Designing a minibinder against SecB

The target is the preprotein translocase subunit SecB from Leptotrichia trevisanii.

Target sequence: MEVKKSSFQFERPILLNLIYNENNEFELKDEIEIKVDLETKLDIREDEANVYVILKTIGDNLPFYIKVEMYSKFIWDEEIENKNLQSVLETNAASVLVSYIRNIVANVTSSSRYSTWHIPFLDLRKEKNN

Starting binder sequence: DEEEDVIEIVVVVDDDGDFDFYVSLPLPSFGEDPDIEIEEGKGSLSVKIYKGDELYIEINIDLTKTPNEIYIKITISYKYRVN

Backbone model:
Amino acid sequence: MEVKKSSFQFERPILLNLIYNENNEFELKDEIEIKVDLETKLDIREDEANVYVILKTIGDNLPFYIKVEMYSKFIWDEEIENKNLQSVLETNAASVLVSYIRNIVANVTSSSRYSTWHIPFLDLRKEKNN
Amino acid sequence: DEEEDVIEIVVVVDDDGDFDFYVSLPLPSFGEDPDIEIEEGKGSLSVKIYKGDELYIEINIDLTKTPNEIYIKITISYKYRVN
């Protein structure tokens, strides 16, 4: 079996939407769980994919409410097209965008009255069995 | 270099143009036996993972809307130290 070297190009991510609202009614606690929705949209074409990632806090009584939407274009050579869905997920432009979102969230929450929120790394990985 | 809550999602297009889904959940990251609900349709997949009675992760994949677009929604709970 021969693994072919592929070339992926990742355009500079664009911040499409950032919402930060501090909760003035937050009931102080030492530790909470913050539930988030992470939405990814992949619009796959012949040699490129448009990738959108949205992170949004959900629930009540959070210290802050945050929504971040990032977009990028992911470009590859034509040989990846035979495995386009798997290869796009394996190289995981969404994970790159999540890394940018983590930095944005850390930056805005560092200005809050509470601790900086460092979201753990999330990796959307490829299929390893086919 | 934080690799907590890693979820692996693979979407494969078979020779007939149908979608197969492979979702690997690193359950050791959750620390206990979760309740898992799976609903699979033609071109869609819904996985709900509960930690106790609380929905902890929800994965929704729907390829029925447009053939070139993939939508993935993951719901994750993160611990956060307030101070």

All structures and binding outcomes here come from computation, and none from measurement.

Trial 1 changes the binder's S to W at position 77 and R to V at position 81, for a predicted gain. In the binder's sixth strand, the small serine only grazed the target, while tryptophan rests against target K35, plausibly covering the greasy part of that lysine. Position 81 hydrogen-bonds to target S115 through its backbone either way. The credit cannot be divided, and both substitutions enter the baseline, the best design so far.

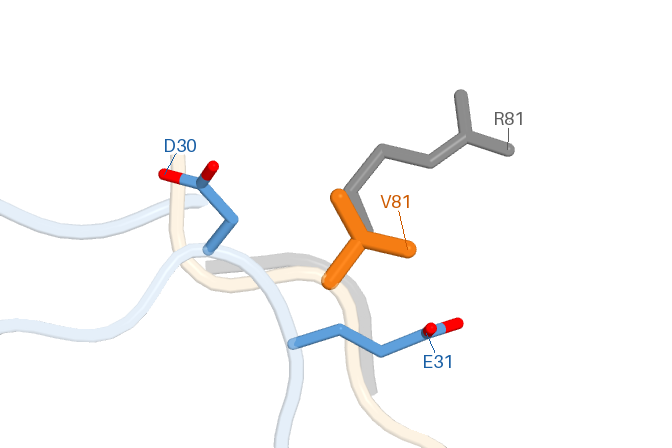
R to V at position 81 near target D30 and E31, with the old side chain gray, the new one orange and target residues blue. In every panel, a dashed line is a polar contact in that particular model; only those that persist from model to model count as bonds in the text.

Trial 2 combines V to R at position 10, E to N at position 69 and K to Y at position 79. The result is a predicted loss. Binder E69 formed a salt bridge with target K41, and binder K79 with target E31. Their neutral replacements hardly reach the target, and the new arginine adds little. Lost charge pairing is a likely cause, and the baseline stands.

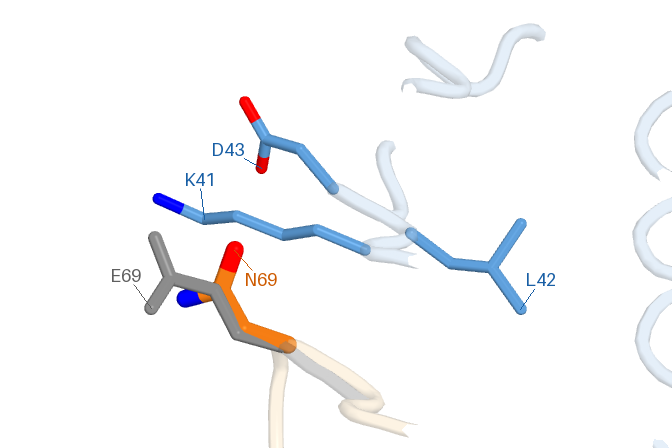
E to N at position 69, with target K41, L42 and D43.

Trial 3, I to V at position 70 and V to I at position 82, leaves predicted binding about level. The shorter residue at 70 keeps target L42 but gives up I44. Isoleucine at 82 still lies among target F26, I32 and Y114, though its backbone bonding to S115 goes. These sites seem to tolerate small aliphatic exchanges, but neither is kept.

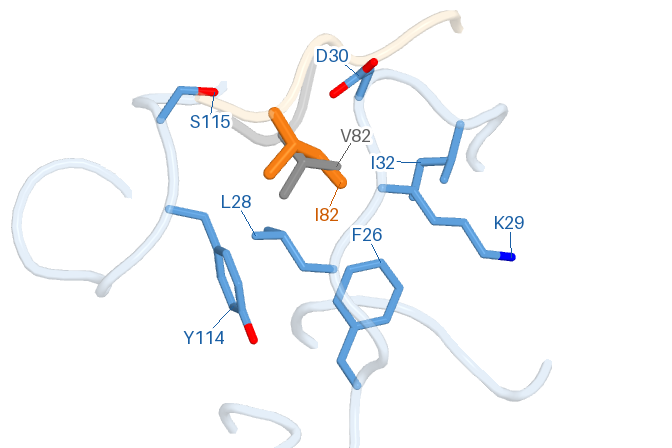
V to I at position 82, with target F26, K29, I32 and Y114.

Trial 4 substitutes D to N at positions 15 and 16, with no real predicted change. These binder loop residues have no lasting contact with the target, charged or neutral, and the baseline keeps its aspartates.

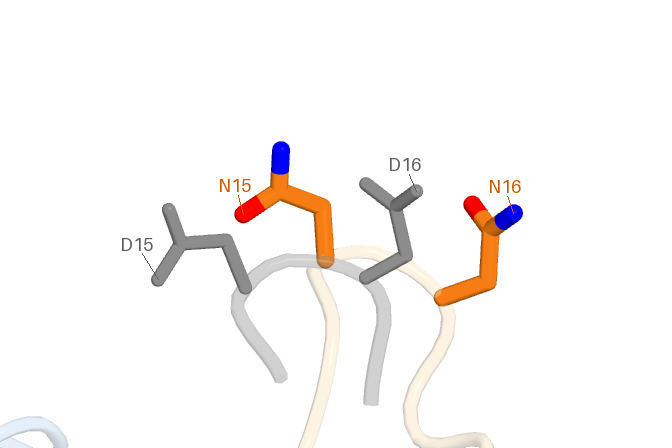
D to N at positions 15 and 16, with the old binder laid onto the new pose and no target residue close enough to draw.

Trial 5 makes I to V at position 9, V to E at position 13 and Y to F at position 71. A predicted loss follows. Valine at 9 settles against target L124, position 13 still skims target Q86, and the ring at 71 stays on target K41. Binder Y80 loses a hydrogen bond to target S115, but the contacts offer no clear explanation. The set is dropped.

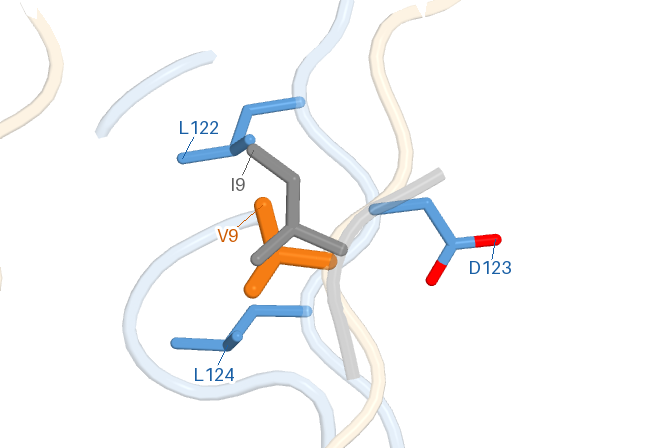
I to V at position 9, with target L122, D123 and L124.

Trial 6 brings I to L at position 70, T to K at position 75 and Y to W at position 80, and gives a predicted loss. Leucine keeps target L42, and tryptophan occupies much of the tyrosine's hydrophobic site without its hydrogen bonds to target S115. Binder T75 hydrogen-bonded to target D37. Lysine there forms a salt bridge instead, while binder K73 loses its own bridge to D37 and the pose shifts. The lysines may compete for that partner. The baseline stays.

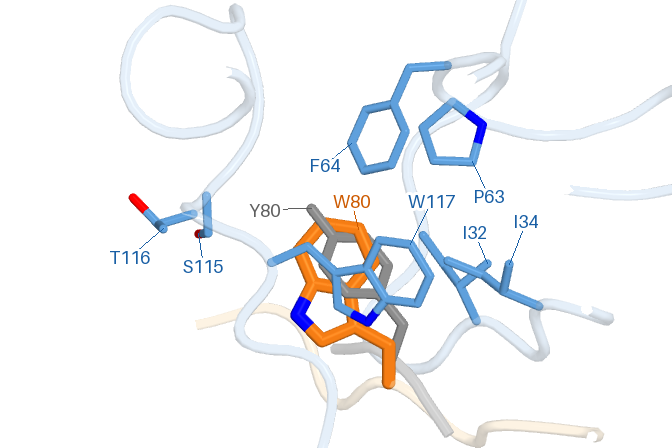
Y to W at position 80, with target I32, I34, F64, S115 and W117.

Trial 7 pairs I to L at position 9 with Y to W at position 80, and the prediction is essentially unchanged. Position 9 loses an already faint contact. Tryptophan lies against target I32, I34, P63, F64 and W117, as tyrosine did, which suggests that the ring matters more here than the hydroxyl. Neither is carried forward.

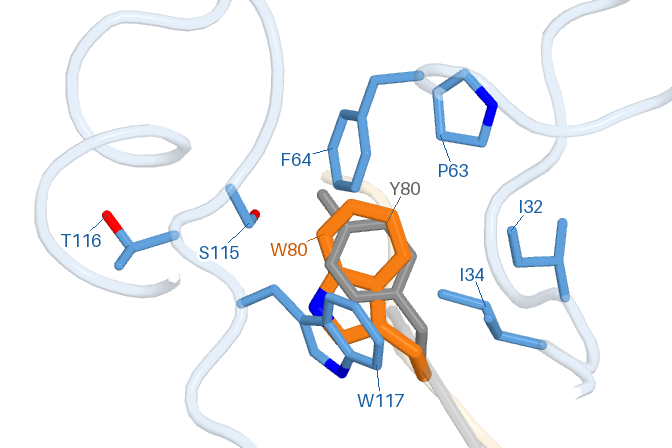
Y to W at position 80, with target I32, I34, P63, F64 and W117.

In trial 8, V to F at position 10 and W to Y at position 77 produce a predicted loss. Phenylalanine spreads across target R125, K126 and E127, and tyrosine still meets target K35. Elsewhere, binder E69 loses its salt bridge to target K41, which may offset the added contact. Both are discarded.

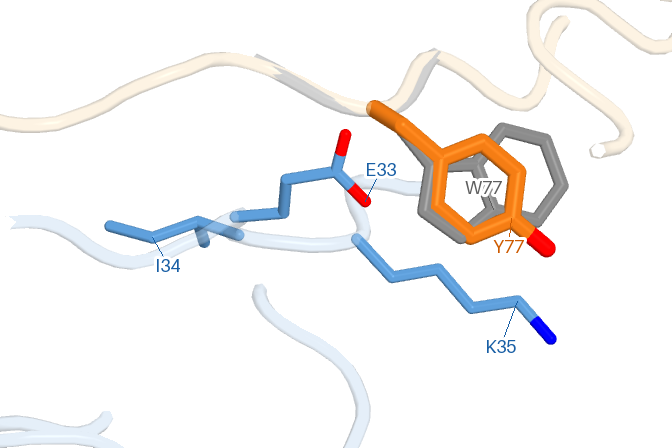
W to Y at position 77, with target E33, I34 and K35.

Trial 9 tests I to V at position 9 and N to D at position 68, again with a predicted loss. Valine only brushes the target, and position 68 keeps its backbone hydrogen bond to target I44. The pose shifts, perhaps because the new negative charge sits near target D43, though the contacts do not establish this. The baseline holds.

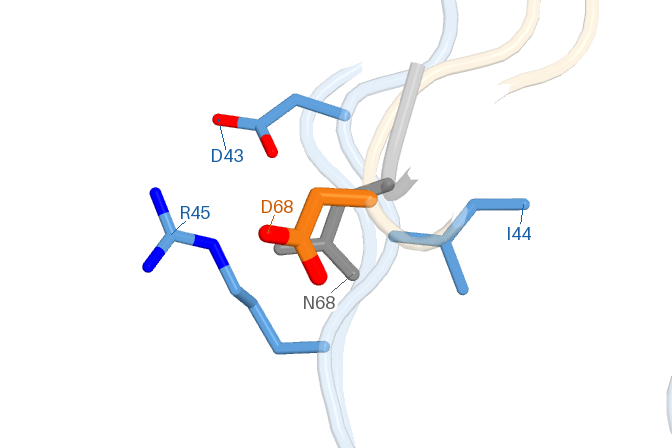
N to D at position 68, with target D43, I44 and R45.

Trial 10 changes Y to M at position 71 and K to E at position 73. The predicted loss is large. Methionine still lies against target K41 and also reaches E39. Binder K73 lay between target D37 and E39, bridging to D37, whereas glutamate puts like charge beside E39, and the pose moves. Turning attraction into repulsion is the likeliest cause, and neither substitution survives.

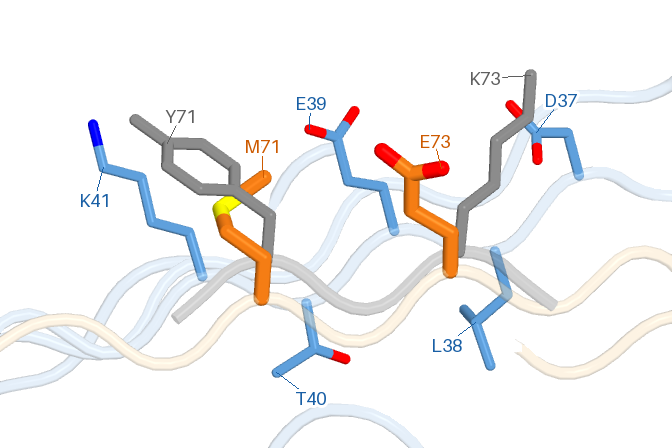
Y to M at position 71 and K to E at position 73, with target D37, E39 and K41.

Trial 11 makes K to G at position 73 and V to A at position 82, for a predicted loss. Glycine removes the salt bridge to target D37 and is generally a poor strand former. Alanine no longer reaches target F26, I32 or Y114. Either could be responsible, and the baseline remains.

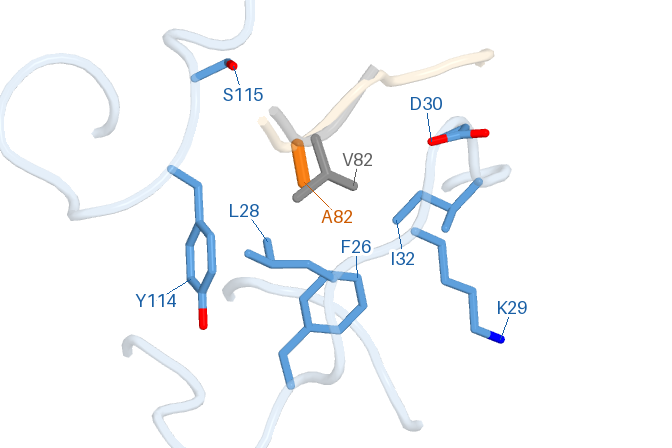
V to A at position 82, with target F26, I32, Y114 and S115.

Trial 12, I to W at position 70 and Y to L at position 80, also yields a predicted loss. The pose shifts, with tryptophan leaving target L42 for the helix bearing Q86 and E90. Binder positions 68 and 70 lose their backbone bonds to the target, while leucine at 80 misses target I34 and W117. Position 70 is probably now too bulky, or position 80 too small. Both are set aside.

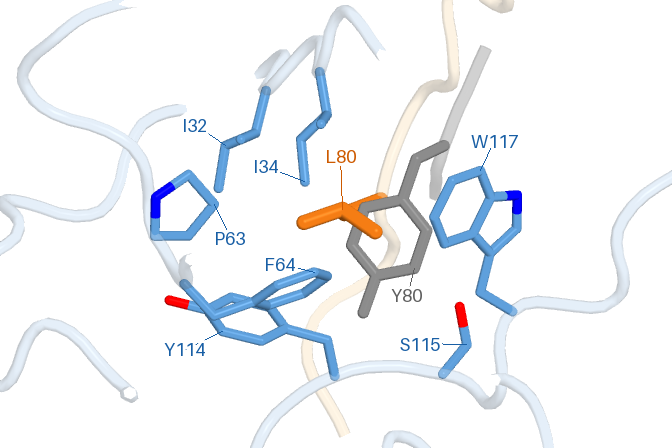
Y to L at position 80, with target I32, I34, P63, F64 and W117.

Trial 13 combines V to E at position 13, I to L at position 70 and Y to W at position 80. This gives a predicted gain. Locally little improves: glutamate skims target Q86, leucine keeps L42, and tryptophan covers most of the tyrosine's site. In the binder's first strand, however, I7 gains backbone hydrogen bonds to target F121 and D123, and I9 meets L122. This pairing may explain the gain. Each substitution has also appeared in a losing set, so none earns the credit alone, although the contrast with trial 6 casts suspicion on lysine at 75. All three join the baseline.

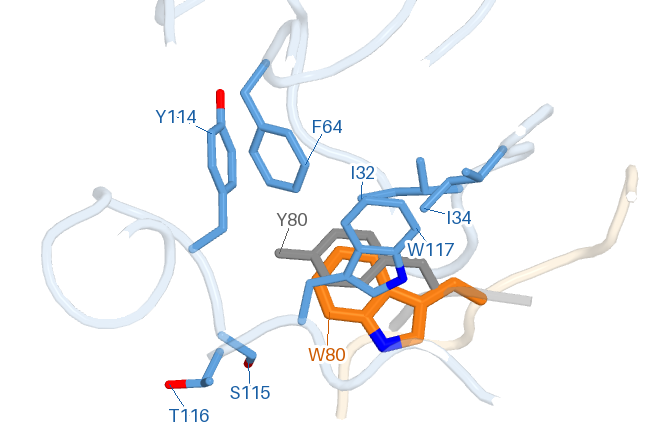
Y to W at position 80, with target I32, I34, F64, S115 and W117.

Trial 14 makes V to T at position 10 and V to I at position 11, and a predicted gain results. Threonine touches the target less than valine did. Position 11, previously marginal, now forms backbone hydrogen bonds with target R125 and E127, and binder E13 continues the pairing to E127 and N129. Both new residues favor strands, and the longer pairing probably accounts for the gain. Both are carried forward.

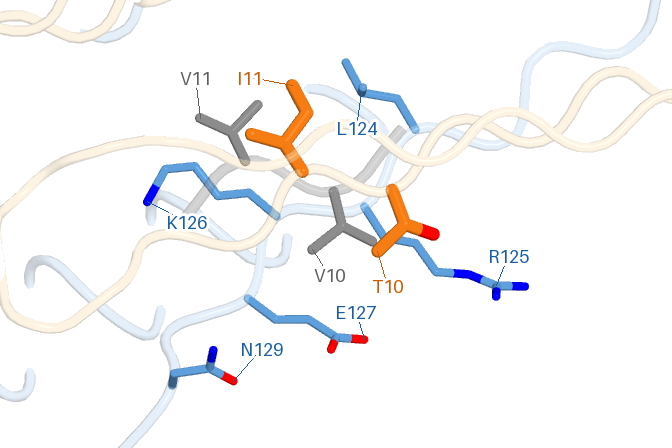
V to T at position 10 and V to I at position 11, with target R125, K126, E127 and N129.

Trial 15 introduces E to R at position 4, I to L at position 7 and D to P at position 14, giving a predicted loss. Position 4 is out of contact either way. Binder I7 lay against target P120 and L122 and paired with F121 and D123, but leucine has no stable contact in the shifted pose. Leucine favors strands less than isoleucine, and proline lacks a backbone NH, so either could loosen the first strand. The baseline is retained.

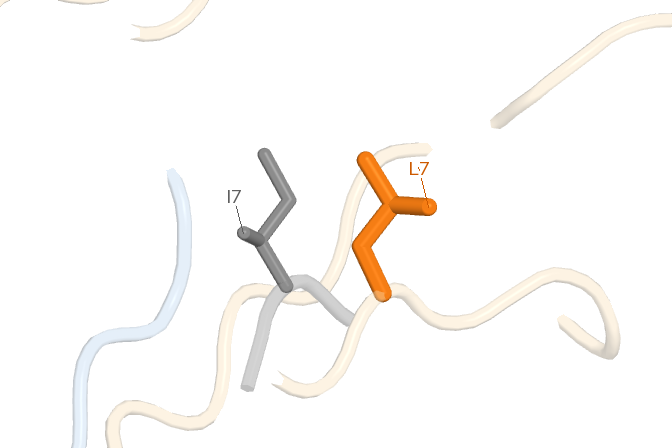
I to L at position 7, with the old binder laid onto the new pose and no target residue close enough to draw.

Trial 16 changes D to I at position 5, L to A at position 63 and I to L at position 76. Predicted binding stays about the same. Positions 5 and 76 keep their backbone bonds and now touch target P120, while 63 is away from the interface. Binder I9 and I74 lose contact with target L122, so the changes may cancel. None is adopted.

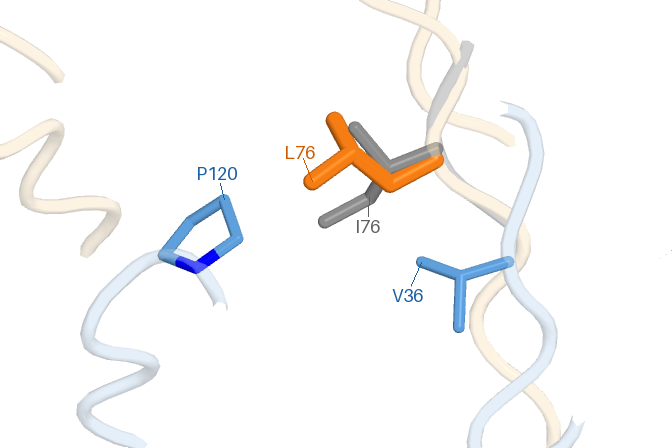
I to L at position 76, with target V36 and P120.

Trial 17 pairs I to V at position 9 with K to F at position 73, for a predicted loss. Valine preserves the backbone pairing but no longer reaches target L122. Phenylalanine rests on target E39 and cannot replace the salt bridge to D37. Both plausibly contribute, and the baseline stands.

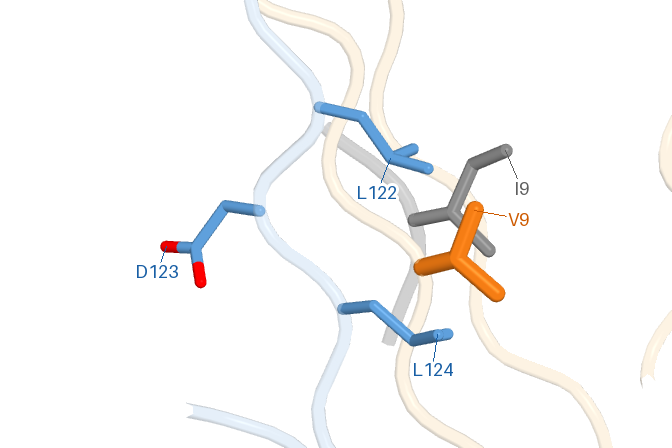
I to V at position 9, with target L122, D123 and L124.

Trial 18 makes V to D at position 6, E to I at position 8 and I to V at position 9. A large predicted loss follows. Aspartate trades contact with target F121 for a salt bridge to R102, isoleucine removes a like charge beside target D123, and valine again misses L122. Binder I11 and E13 lose their backbone bonds to target E127. Better charge matching apparently cannot compensate for a frayed strand, and the set is dropped.

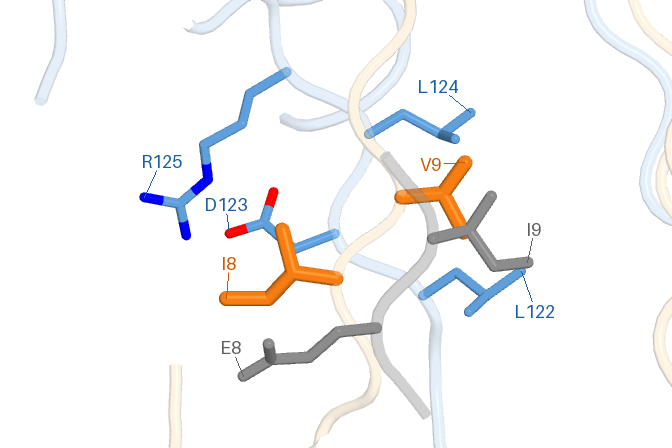
E to I at position 8 and I to V at position 9, with target L122, D123, L124 and R125.

Trial 19 combines D to E at position 20, Y to F at position 71 and K to F at position 73, with a large predicted loss. Position 20 stays clear of the target. Binder Y71 hydrogen-bonded to target E39, which phenylalanine cannot do, and position 73 again forfeits its bridge to D37. This acidic patch likely needs polar partners, so the baseline is unchanged.

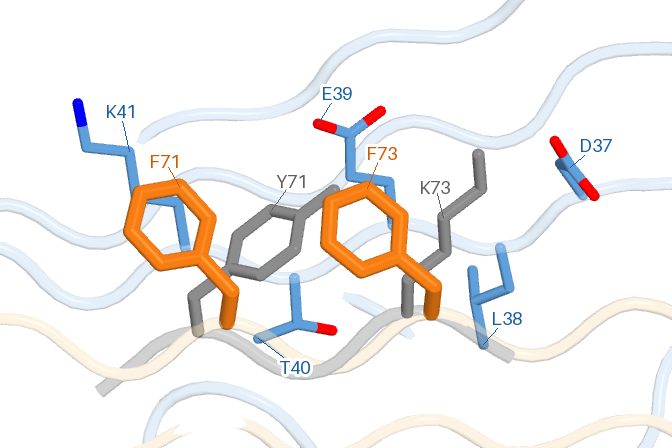
Y to F at position 71 and K to F at position 73, with target D37, E39 and K41.

The best design comes from trial 14 and carries the substitutions of trials 1, 13 and 14. It shows a large predicted gain over the start, and its modelled interface is confident.

Final binder sequence: DEEEDVIEITIVEDDDGDFDFYVSLPLPSFGEDPDIEIEEGKGSLSVKIYKGDELYIEINIDLTKTPNELYIKITIWYKWVVN

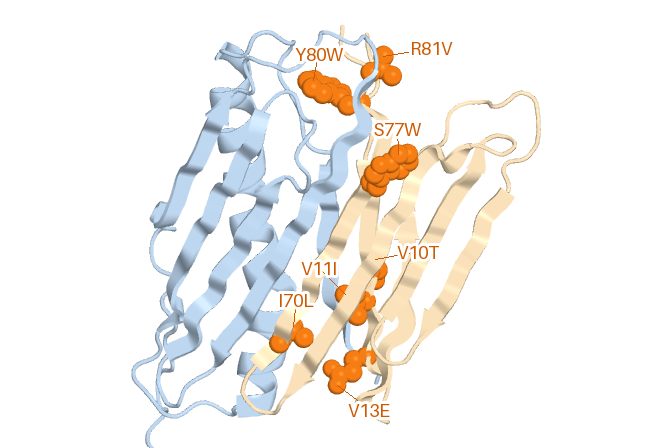
The whole final complex, with the target pale blue, the binder pale orange and the side chains that differ from the start as orange spheres.

The predictions favor a binder that pairs backbone to backbone with two stretches of SecB: binder positions 68 to 82 along target I44 to D30, and positions 5 to 13 along target F121 to N129. In the first strand they favor beta-branched residues, with V6 against target F121, I7 and I9 over target L122, and T10 and I11 supporting the pairing. Along the other stretch they favor a medium aliphatic residue at 70, tryptophan at 77 over target K35, a large aromatic at 80 among target I32, I34, F64 and W117, and valine or isoleucine at 82.

The preferred polar partners are binder K73 and T75 for target D37, Y71 for target E39, and E69 near target K41. Every set that replaces K73 or puts valine at 9 is a predicted loss, though neither change is tested alone. The predictions also argue against a second lysine at 75, tryptophan at 70, alanine at 82, and aspartate or proline in the first strand at positions 6 and 14.